Designing an antibody Fv against a CheY-like response regulator

The target comes from a Thermodesulfobacteriota response regulator with CheY-like receiver, AAA-type ATPase and DNA-binding domains, and the sequence used here may cover just one domain. The site spans helices, strands and nearby loops, where arginines and glutamates surround a small nonpolar patch.

Target sequence: MSARTILIIEDEMHMRRFLGTLFEMAGFEPLLARNGEEGIKAARTRKPGIILLDMMMPRQGGLVTYRQLKTEPDLAAIPVVVLSGVPRDTALHALPMLSAIHGFPLSEPEAYLEKPPKPDELVPLIERIMLERDAARAGNNTLPAP

The binder is an antibody Fv, made of the variable domains of a heavy chain (HC) and a light chain (LC).

Starting design: VH: DVQLQESGPSLVKPSQTLSLTCSVTGDSITRHFYSWIRKFPGNRLEYMGYVSSSGSTYYNPSLKSRISITRDTSKNQYYLDLNSVTTEDTATYYCANGSGGYWGQGTLVTVSA VL: DIVLTQSPATLSVTPGNSVSLSCRASQSVSDNLHWYQQKSHESPRLLIKFADLRESGIPSRFSGSGSGTDFTLSINSVETEDFGMYFCQQKISDPTTFGGGTKLEIK

Modelled complex:
């Protein structure tokens, strides 16, 4: 991983730009995309270390984008954190129907957060995911002592 | 307050290596991206590359075989080496943080022909 | 590489009037377009990030707009301290690139 780049795919301008500033202040290089098409293009070009995806983009764009991110071989390993405009319980009920109907062979999102995200919850979560990915790549994981 | 300051020679001969240091105060270079940018005569800006918070580097492909960016986190400094310079490398060299909110004062490096 | 084309190359203005500077990208950069000012003998100064977010300490007479390929920096009621070079920068694609600049000068 050559950079601490975060790709933010969010159609709502104020949230998108708020998240950009938030992660810039936290030491990331944020990339902003207004929709799935722009997001996928940015992911292909920049290979970000992590993606923050709004699942509730119009015309089911969030789900379509998630599927594409996880089916494209060069992108599938990039961790994805999903934001949702509905309560987690509601989203968890709806997601199994969509995923199970199609038998998705896809990894689950790294995390699922309700919008609006709390900055003091979101930034540490993103940093933890990145540290765990870096540790796994460096082989720093050790077996627990019996 | 973050402050950046470039240092190094102002005159370099063709075929030599241009070496510059950026000294950073007010922030740890392990917390953000840090970049090198140059401005040619005629006001053209060229992004040269960066070192990330994790120490990973990116180099502009136009410079890839000639450029190296390194850092010393104990000194809170990062460095530019540009090999095999020509008179076309004459420019003002800037260090900057990744957001572009803080820049050094710039140092003019002349490659004499 | 994404080419950023700034126009006009030179813009002459009487202080007190308003101006708009254009930056056009060769392909979509979404919101990842940033504006810098550089006065004579100074380093570049970040004015606007992510198309329309004013950097801390930048006067409110500076504003940015646009998304995708067409971007504008507006200066309402230009002051004498505003004369100098203005550059746009995209950060969505490697290599990161700058526009050729617009020189804002006194008429």
């Amino acid at each position: 991983m050559s950079a601490r780049t975060i790709l933010i795919i969010e159609d709502e301008m104020h949230m998108r730009r708020f998240l950009g500033t938030l992660f810039e202040m936290a030491g990331f290089e944020p990339l902003l995309a207004r929709n799935g098409e722009e997001g996928i293009k940015a992911a292909r070009t920049r290979k970000p270390g992590i993606i923050l995806l709004d699942m509730m983009m119009p015309r089911q764009g969030g789900l379509v984008t998630y599927r594409q991110l996880k089916t494209e071989p060069d992108l599938a390993a990039i961790p994805v954190v999903v934001l949702s405009g509905v309560p987690r319980d509601t989203a968890l009920h709806a997601l199994p129907m969509l995923s199970a109907i199609h038998g998705f062979p896809l990894s689950e999102p790294e995390a699922y957060l309700e919008k609006p995200p709390k900055p003091d919850e979101l930034v540490p979560l993103i940093e933890r995911i990145m540290l765990e990915r870096d540790a796994a790549r460096a082989g720093n994981n050790t077996l627990p002592a019996p | 307050d973050v402050q950046l300051q470039e240092s190094g020679p102002s005159l370099v001969k063709p075929s030599q290596t241009l070496s510059l240091t950026c000294s950073v105060t007010g922030d740890s270079i392990t917390r953000h991206f840090y970049s090198w940018i140059r401005k040619f005569p005629g006001n053209r800006l060229e992004y040269m590359g960066y070192v990330s918070s994790s120490g990973s580097t990116y180099y502009n492909p136009s410079l890839k075989s000639r450029i190296s960016i390194t850092r010393d986190t104990s000194k809170n400094q990062y460095y530019l080496d540009l090999n095999s310079v020509t008179t076309e490398d004459t420019a003002t060299y800037y260090c900057a943080n990744g957001s572009g909110g803080y820049w050094g004062q710039g140092t003019l490096v002349t490659v004499s022909a | 590489d994404i080419v950023l084309t700034q126009s006009p190359a030179t813009l002459s203005v009487t202080p007190g009037n308003s101006v708009s500077l254009s930056c056009r990208a060769s392909q979509s950069v979404s919101d990842n377009l940033h504006w810098y000012q550089q006065k004579s003998h100074e380093s570049p100064r970040l004015l606007i990030k992510f198309a329309d977010l004013r950097e801390s300490g930048i006067p409110s007479r500076f504003s940015g707009s646009g998304s995708g390929t067409d971007f504008t920096l507006s200066i309402n009621s230009v002051e004498t301290e505003d004369f100098g070079m203005y550059f746009c920068q995209q950060k969505i694609s490697d290599p990161t690139t700058f526009g050729g600049g617009t020189k804002l000068e006194i008429k």

Binder residues carry the prefix HC or LC, and all others belong to the target. Numbering runs sequentially along each chain and follows no antibody scheme. Every structure and binding effect here comes from calculation, with no measurement behind it. Each trial is made on, and compared with, the reference, meaning the best design so far.

1. HC Y50 grazes target S2, LC K49 forms a salt bridge with E24, and LC D94 lies against R46 and pairs with its charge. Could you tell me whether HC Y50->F/LC K49->S/LC D94->Y improves affinity for the target? No, predicted affinity drops sharply, and the starting design remains the reference. The variant has no reliable bound position, so its contacts cannot be read. Removing charges that complement the target is a plausible cause, but the swaps cannot be judged separately.

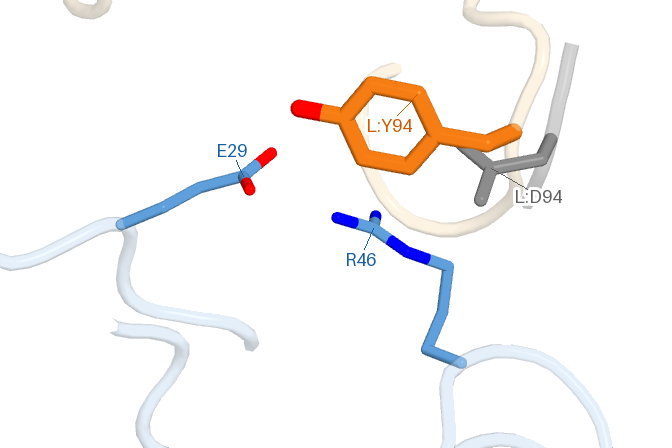
LC D94->Y is overlaid on the reference pose near target E29 and R46, with the old side chain gray, the new one orange and target residues blue. Each close-up shows one of several predicted models, with close polar atoms joined by dashes; a bond that most other predictions lack is treated as absent in the text.

2. HC S52 rests against target A3, and LC D94 has its salt bridge to R46. If the HC S52->K/LC D94->S variant were made, would it lose grip on the target? Yes, its modelled grip would loosen greatly, and it is set aside. No trustworthy complex emerges. Serine cannot replace the charge that pairs with R46, and a long lysine may fit poorly beside A3, so either swap could be responsible.

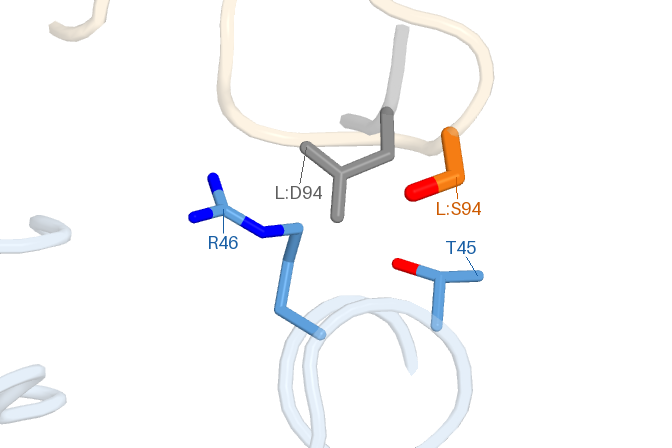
LC D94->S is shown with target T45 and R46.

3. LC K49 pairs with target E24, LC F50 lies on the nonpolar P30 and L32, and LC D52 presses against R17 in a salt bridge. What verdict would you give LC K49->R/LC F50->Y/LC D52->G for binding the target? Unfavourable; predicted binding goes down, and the reference stands. LC R49 keeps the bridge to E24, but LC Y50 holds L32 without P30, and LC G52 hardly reaches R17. The loss probably reflects thinner packing on the nonpolar patch, the missing side chain beside R17, or both.

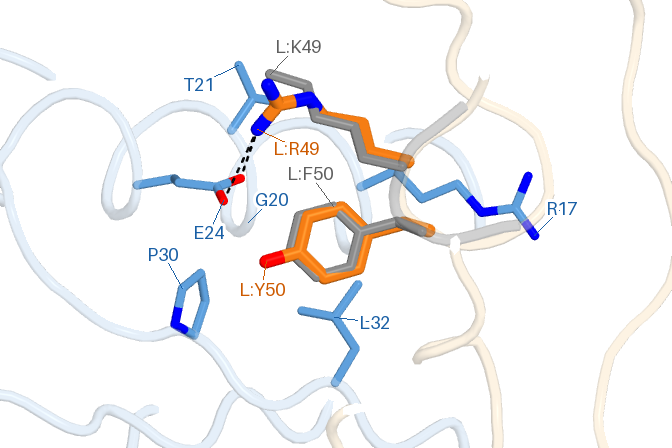
LC F50->Y and LC K49->R are shown with target R17, G20, T21, E24, P30 and L32.

4. HC S56 only brushes target A3, while HC S99, in the third HC binding loop, sits against E24. With HC S56->Q/HC S99->V, does the binder become less sticky toward the target? Yes, it is predicted to be far less sticky, so neither swap is kept. Its placement on the target becomes uncertain. Valine puts a branched, nonpolar group next to a carboxylate, which may suit that spot less than a small hydroxyl does, though the glutamine could also contribute.

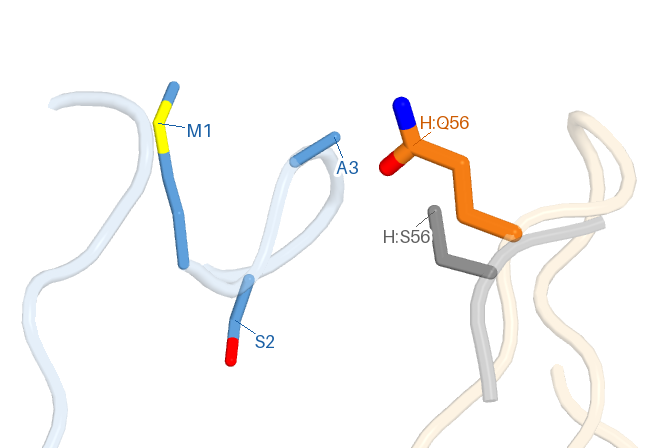
HC S56->Q is shown with target M1, S2 and A3.

5. HC S99 contacts target E24, and LC S93, in the third LC loop, skims T45 and R46. Should HC S99->R/LC S93->P be considered a gain-of-binding variant? No, it loses a great deal of computed binding and is dropped. Arginine could in principle pair with E24, but no dependable bound structure supports that idea. It may be too large for the space, or proline may distort the loop that faces R46.

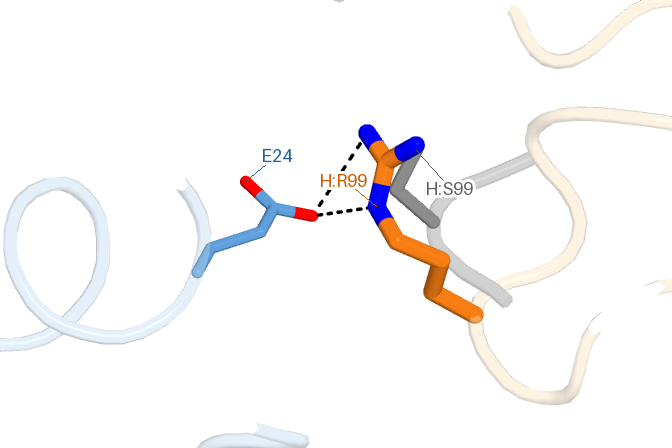
HC S99->R is shown with target E24.

6. HC S56 lies at the fringe of target A3, and LC K91 makes a backbone hydrogen bond to R46. Would you say that HC S56->K/LC K91->Y improves this binder's affinity? No, expected affinity falls steeply, leaving the reference unchanged. The variant finds no convincing position on the target. A backbone bond needs no particular side chain, but it does depend on loop shape, which a bulky ring might alter. This trial alone cannot separate that effect from the new HC lysine.

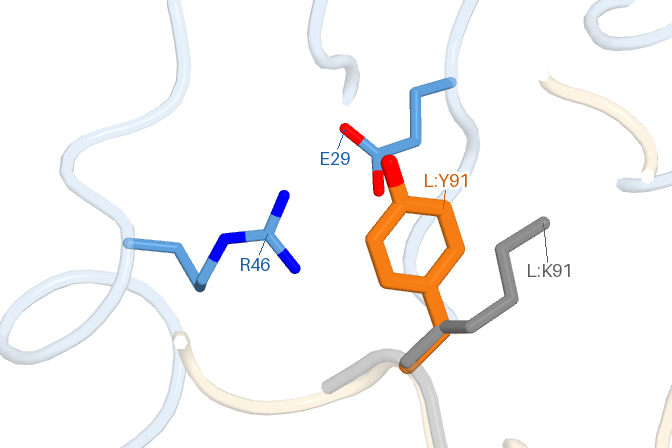
LC K91->Y is overlaid on the reference pose near target E29 and R46.

7. LC D52 has a salt bridge to target R17, and LC S93 makes only glancing contact with T45 and R46. If LC D52->S/LC S93->E were made, would the binder lose grip? No, its predicted grip would tighten, and this variant becomes the reference. LC S52 hydrogen bonds to R17, so a small polar residue appears sufficient there. LC E93 lightly touches K41, T45 and R46 and may benefit from the positive charge nearby, although it forms no salt bridge. The contacts do not clearly explain the gain or assign it to one swap.

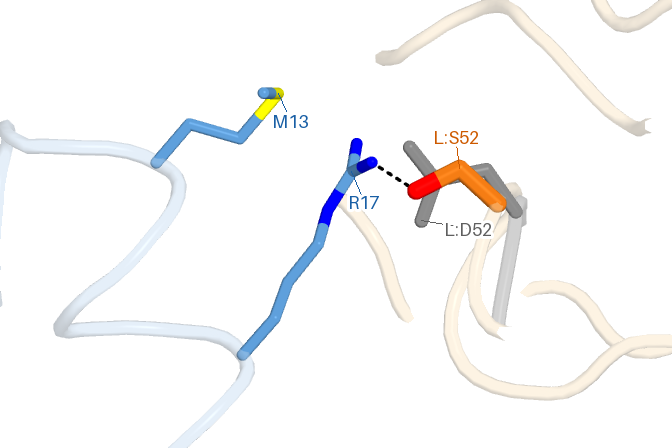
LC D52->S is shown with target M13 and R17.

8. LC S52 now bonds to target R17, LC K91 has its backbone bond to R46, and LC E93 borders K41, T45 and R46. What is your verdict on LC S52->D/LC K91->Y/LC E93->S? Very unfavourable; modelled binding goes far down, and the trial 7 design stays the reference. No bound arrangement can be trusted. Because the other swaps undo trial 7, this variant is simply the starting design with LC K91->Y. That swap is therefore enough to unsettle the starting complex, perhaps through added bulk or the loss of the lysine's charge.

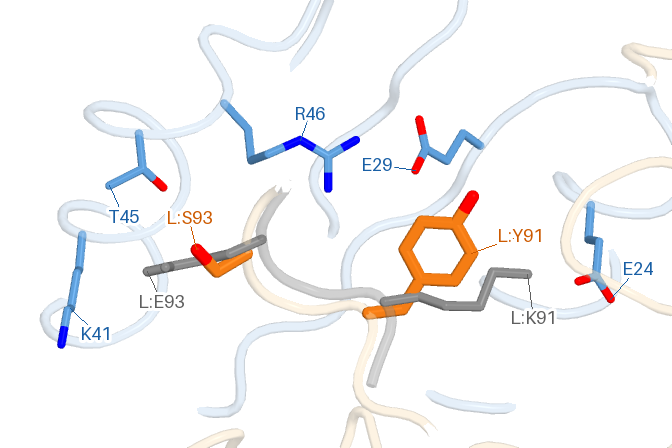
LC K91->Y and LC E93->S are overlaid on the reference pose near target E24, E29, K41, T45 and R46.

9. HC S54 scarcely meets target A3, whereas LC F50 covers G20, P30 and L32 and makes a backbone hydrogen bond to R17. Does HC S54->A/LC F50->I make the binder less sticky? Yes, it is computed to be less sticky and is not retained. HC A54 has no lasting contact, and LC I50 keeps the packing but loses the bond to R17. Elsewhere, LC K49 gains packing against E24, LC L53 moves from R17 to T21 and E24, HC H32 leaves G27, and HC S99 leaves E24. This suggests that the flat ring helps seat the whole Fv, although the alanine may share in the shift.

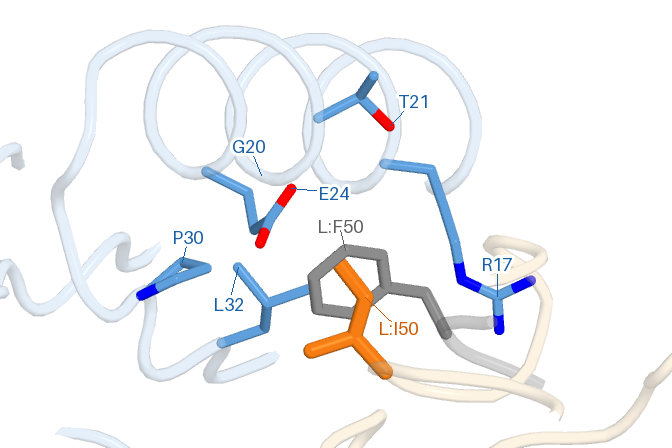
LC F50->I is shown with target R17, G20, T21, E24, P30 and L32.

10. LC S30 hydrogen bonds to target E38 and to the backbone of L32 and R34. LC N32 lies against L32 and bonds to its backbone, and LC F50 covers the nonpolar patch. Does LC S30->W/LC N32->F/LC F50->S count as a gain-of-binding variant? No, it suffers a large predicted loss, and the reference holds. The complex is too uncertain to inspect. Large rings probably disrupt the close bonds to the target backbone, while serine would leave the nonpolar patch poorly covered.

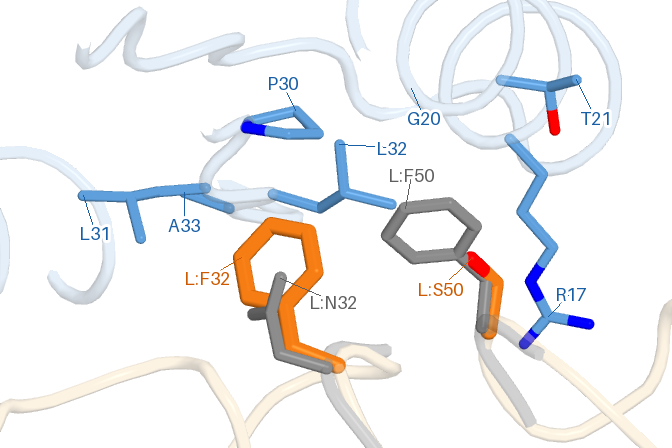
LC F50->S and LC N32->F are overlaid on the reference pose near target R17, G20, T21, P30, L31, L32 and A33.

11. HC S99 sits against target E24, and LC F50 meets R17, G20, P30 and L32. Can you tell me whether HC S99->T/LC F50->Y improves affinity? No, calculated affinity drops heavily, and both swaps are discarded. These modest additions, a methyl and a hydroxyl, leave no well-defined complex. LC Y50 still allows one in trial 3, which casts some suspicion on the threonine, though the backgrounds differ. Together with trials 4 and 5, this hints at little spare room around HC S99.

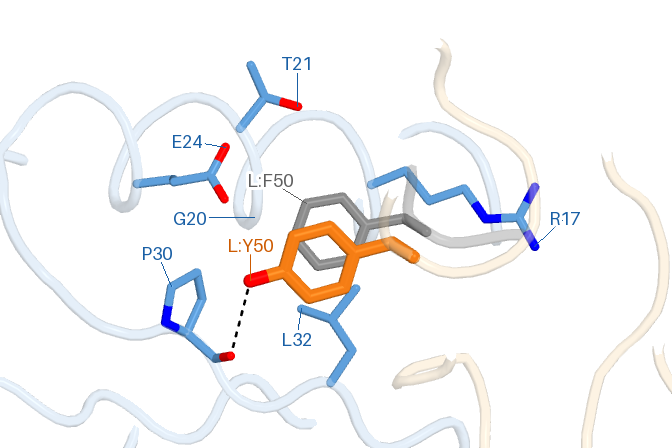
LC F50->Y is shown with target R17, G20, T21, E24, P30 and L32.

12. LC L53 leans on target R17, and LC T96 has no persistent contact. LC D94 pairs with R46 but also sits near the like charge of E29. Would LC L53->P/LC D94->Y/LC T96->K loosen the binder's grip? No, its grip is expected to tighten, and it becomes the new reference. LC P53 still contacts R17, LC Y94 lies against R46 and hydrogen bonds to E29, and LC K96 forms a salt bridge with E29. Giving E29 favourable partners is a likely reason, but this trial does not isolate any swap.

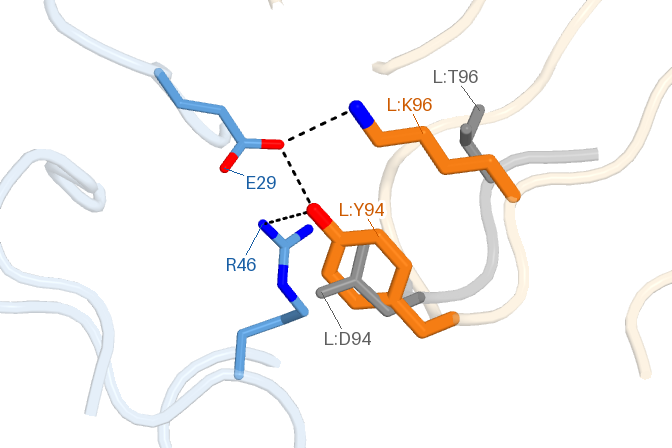
LC D94->Y and LC T96->K are shown with target E29 and R46.

13. LC Y94 now bonds to target E29 and rests on R46. How would you judge LC Y94->D for binding the target? Favourable; predicted binding goes up, and the aspartate joins the reference. LC D94 regains its salt bridge to R46, apparently outweighing both the lost hydrogen bond and a new close approach between the positive LC K96 and R46. This lone swap shows that aspartate is preferred to tyrosine in this setting. The gain in trial 12 thus probably comes from LC P53, LC K96 or both.

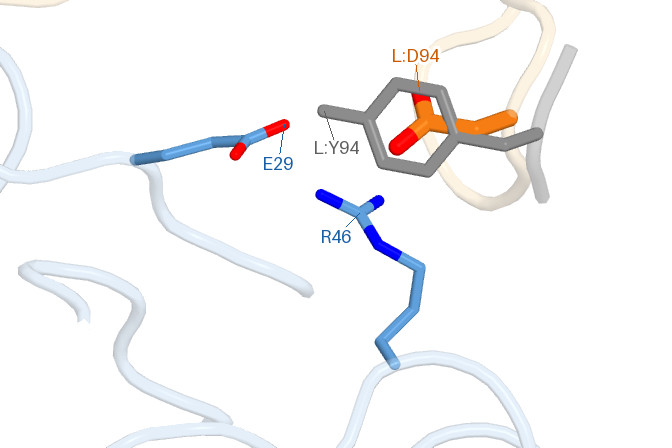
LC Y94->D is shown with target E29 and R46.

14. LC F50 contacts target G20, E24, P30 and L32 and has its backbone bond to R17, while LC D94 pairs with R46. With LC F50->H/LC D94->K, does the binder become less sticky? Yes, it is modelled as less sticky, so the reference is retained. LC H50 keeps R17, G20 and L32 and hydrogen bonds to E24, but loses P30. LC K94 lies against R46, putting like charges together. Repulsion in place of attraction is a likely cost, and reduced nonpolar packing may add to it.

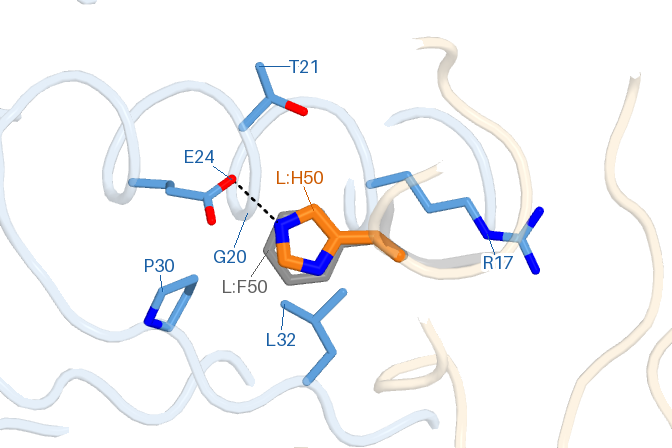
LC F50->H is shown with target R17, G20, T21, E24, P30 and L32.

15. LC S30 bonds to target L32, R34 and E38, and LC D31 forms salt bridges with R16 and R17 while touching L32. LC I92 rests on L31 and makes a backbone bond to R46. Should LC S30->R/LC D31->N/LC I92->V be considered a gain-of-binding variant? No, it loses much of its predicted binding and is not adopted. No credible placement remains. Arginine may crowd the serine's niche and repel R34, asparagine lacks the charge for R16 and R17, and valine may fall short of L31. Their separate effects are unknown.

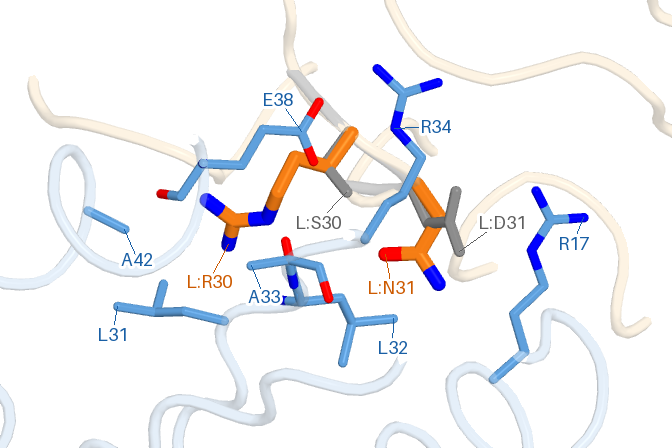
LC S30->R and LC D31->N are overlaid on the reference pose near target R17, L31, L32, A33, R34, E38 and A42.

The best design overall is the one from trial 13. It differs from the start by LC D52->S/LC L53->P/LC S93->E/LC T96->K and is predicted to bind far better, with a confidently modelled interface.

Final design: VH: DVQLQESGPSLVKPSQTLSLTCSVTGDSITRHFYSWIRKFPGNRLEYMGYVSSSGSTYYNPSLKSRISITRDTSKNQYYLDLNSVTTEDTATYYCANGSGGYWGQGTLVTVSA VL: DIVLTQSPATLSVTPGNSVSLSCRASQSVSDNLHWYQQKSHESPRLLIKFASPRESGIPSRFSGSGSGTDFTLSINSVETEDFGMYFCQQKIEDPKTFGGGTKLEIK

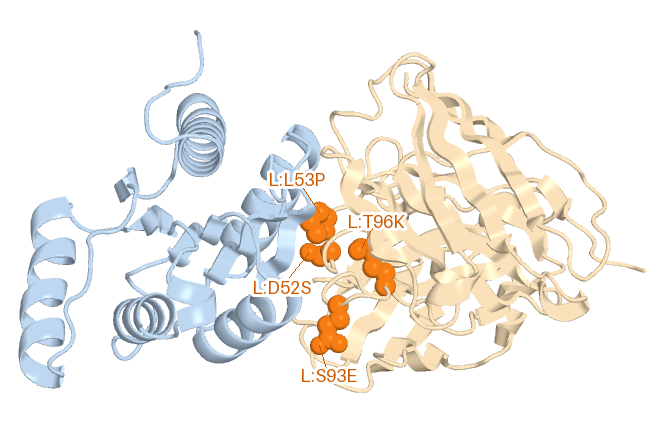
The whole final complex is shown with the target pale blue, the binder pale orange and the side chains that differ from the start as orange spheres.

The predictions favour an interface carried mostly by the LC, with charges matched to the target. Acidic LC D31 faces R16 and R17, acidic LC D94 faces R46, and basic LC K49 and LC K96 face E24 and E29 respectively. On the nonpolar surface they favour the plain ring of LC F50 over G20, P30 and L32, with LC I92 against L31. Small polar side chains supply hydrogen bonds: LC S28 and LC S30 to E38, LC S30 and LC N32 to the target backbone, and LC S52 to R17. LC P53 and LC E93 accompany predicted gains, though neither is tested alone. The HC adds packing through HC H32 on G27, HC F33 on E29, HC S54 on M1 and HC S99 on E24.

The predictions argue most directly against tyrosine in place of LC K91 or LC D94. With less certainty, because those swaps come in groups, they also disfavour enlarging HC S99, replacing LC F50, adding bulk at LC S30 or LC N32, neutralising LC D31 or LC K49, and reversing the charge of LC D94.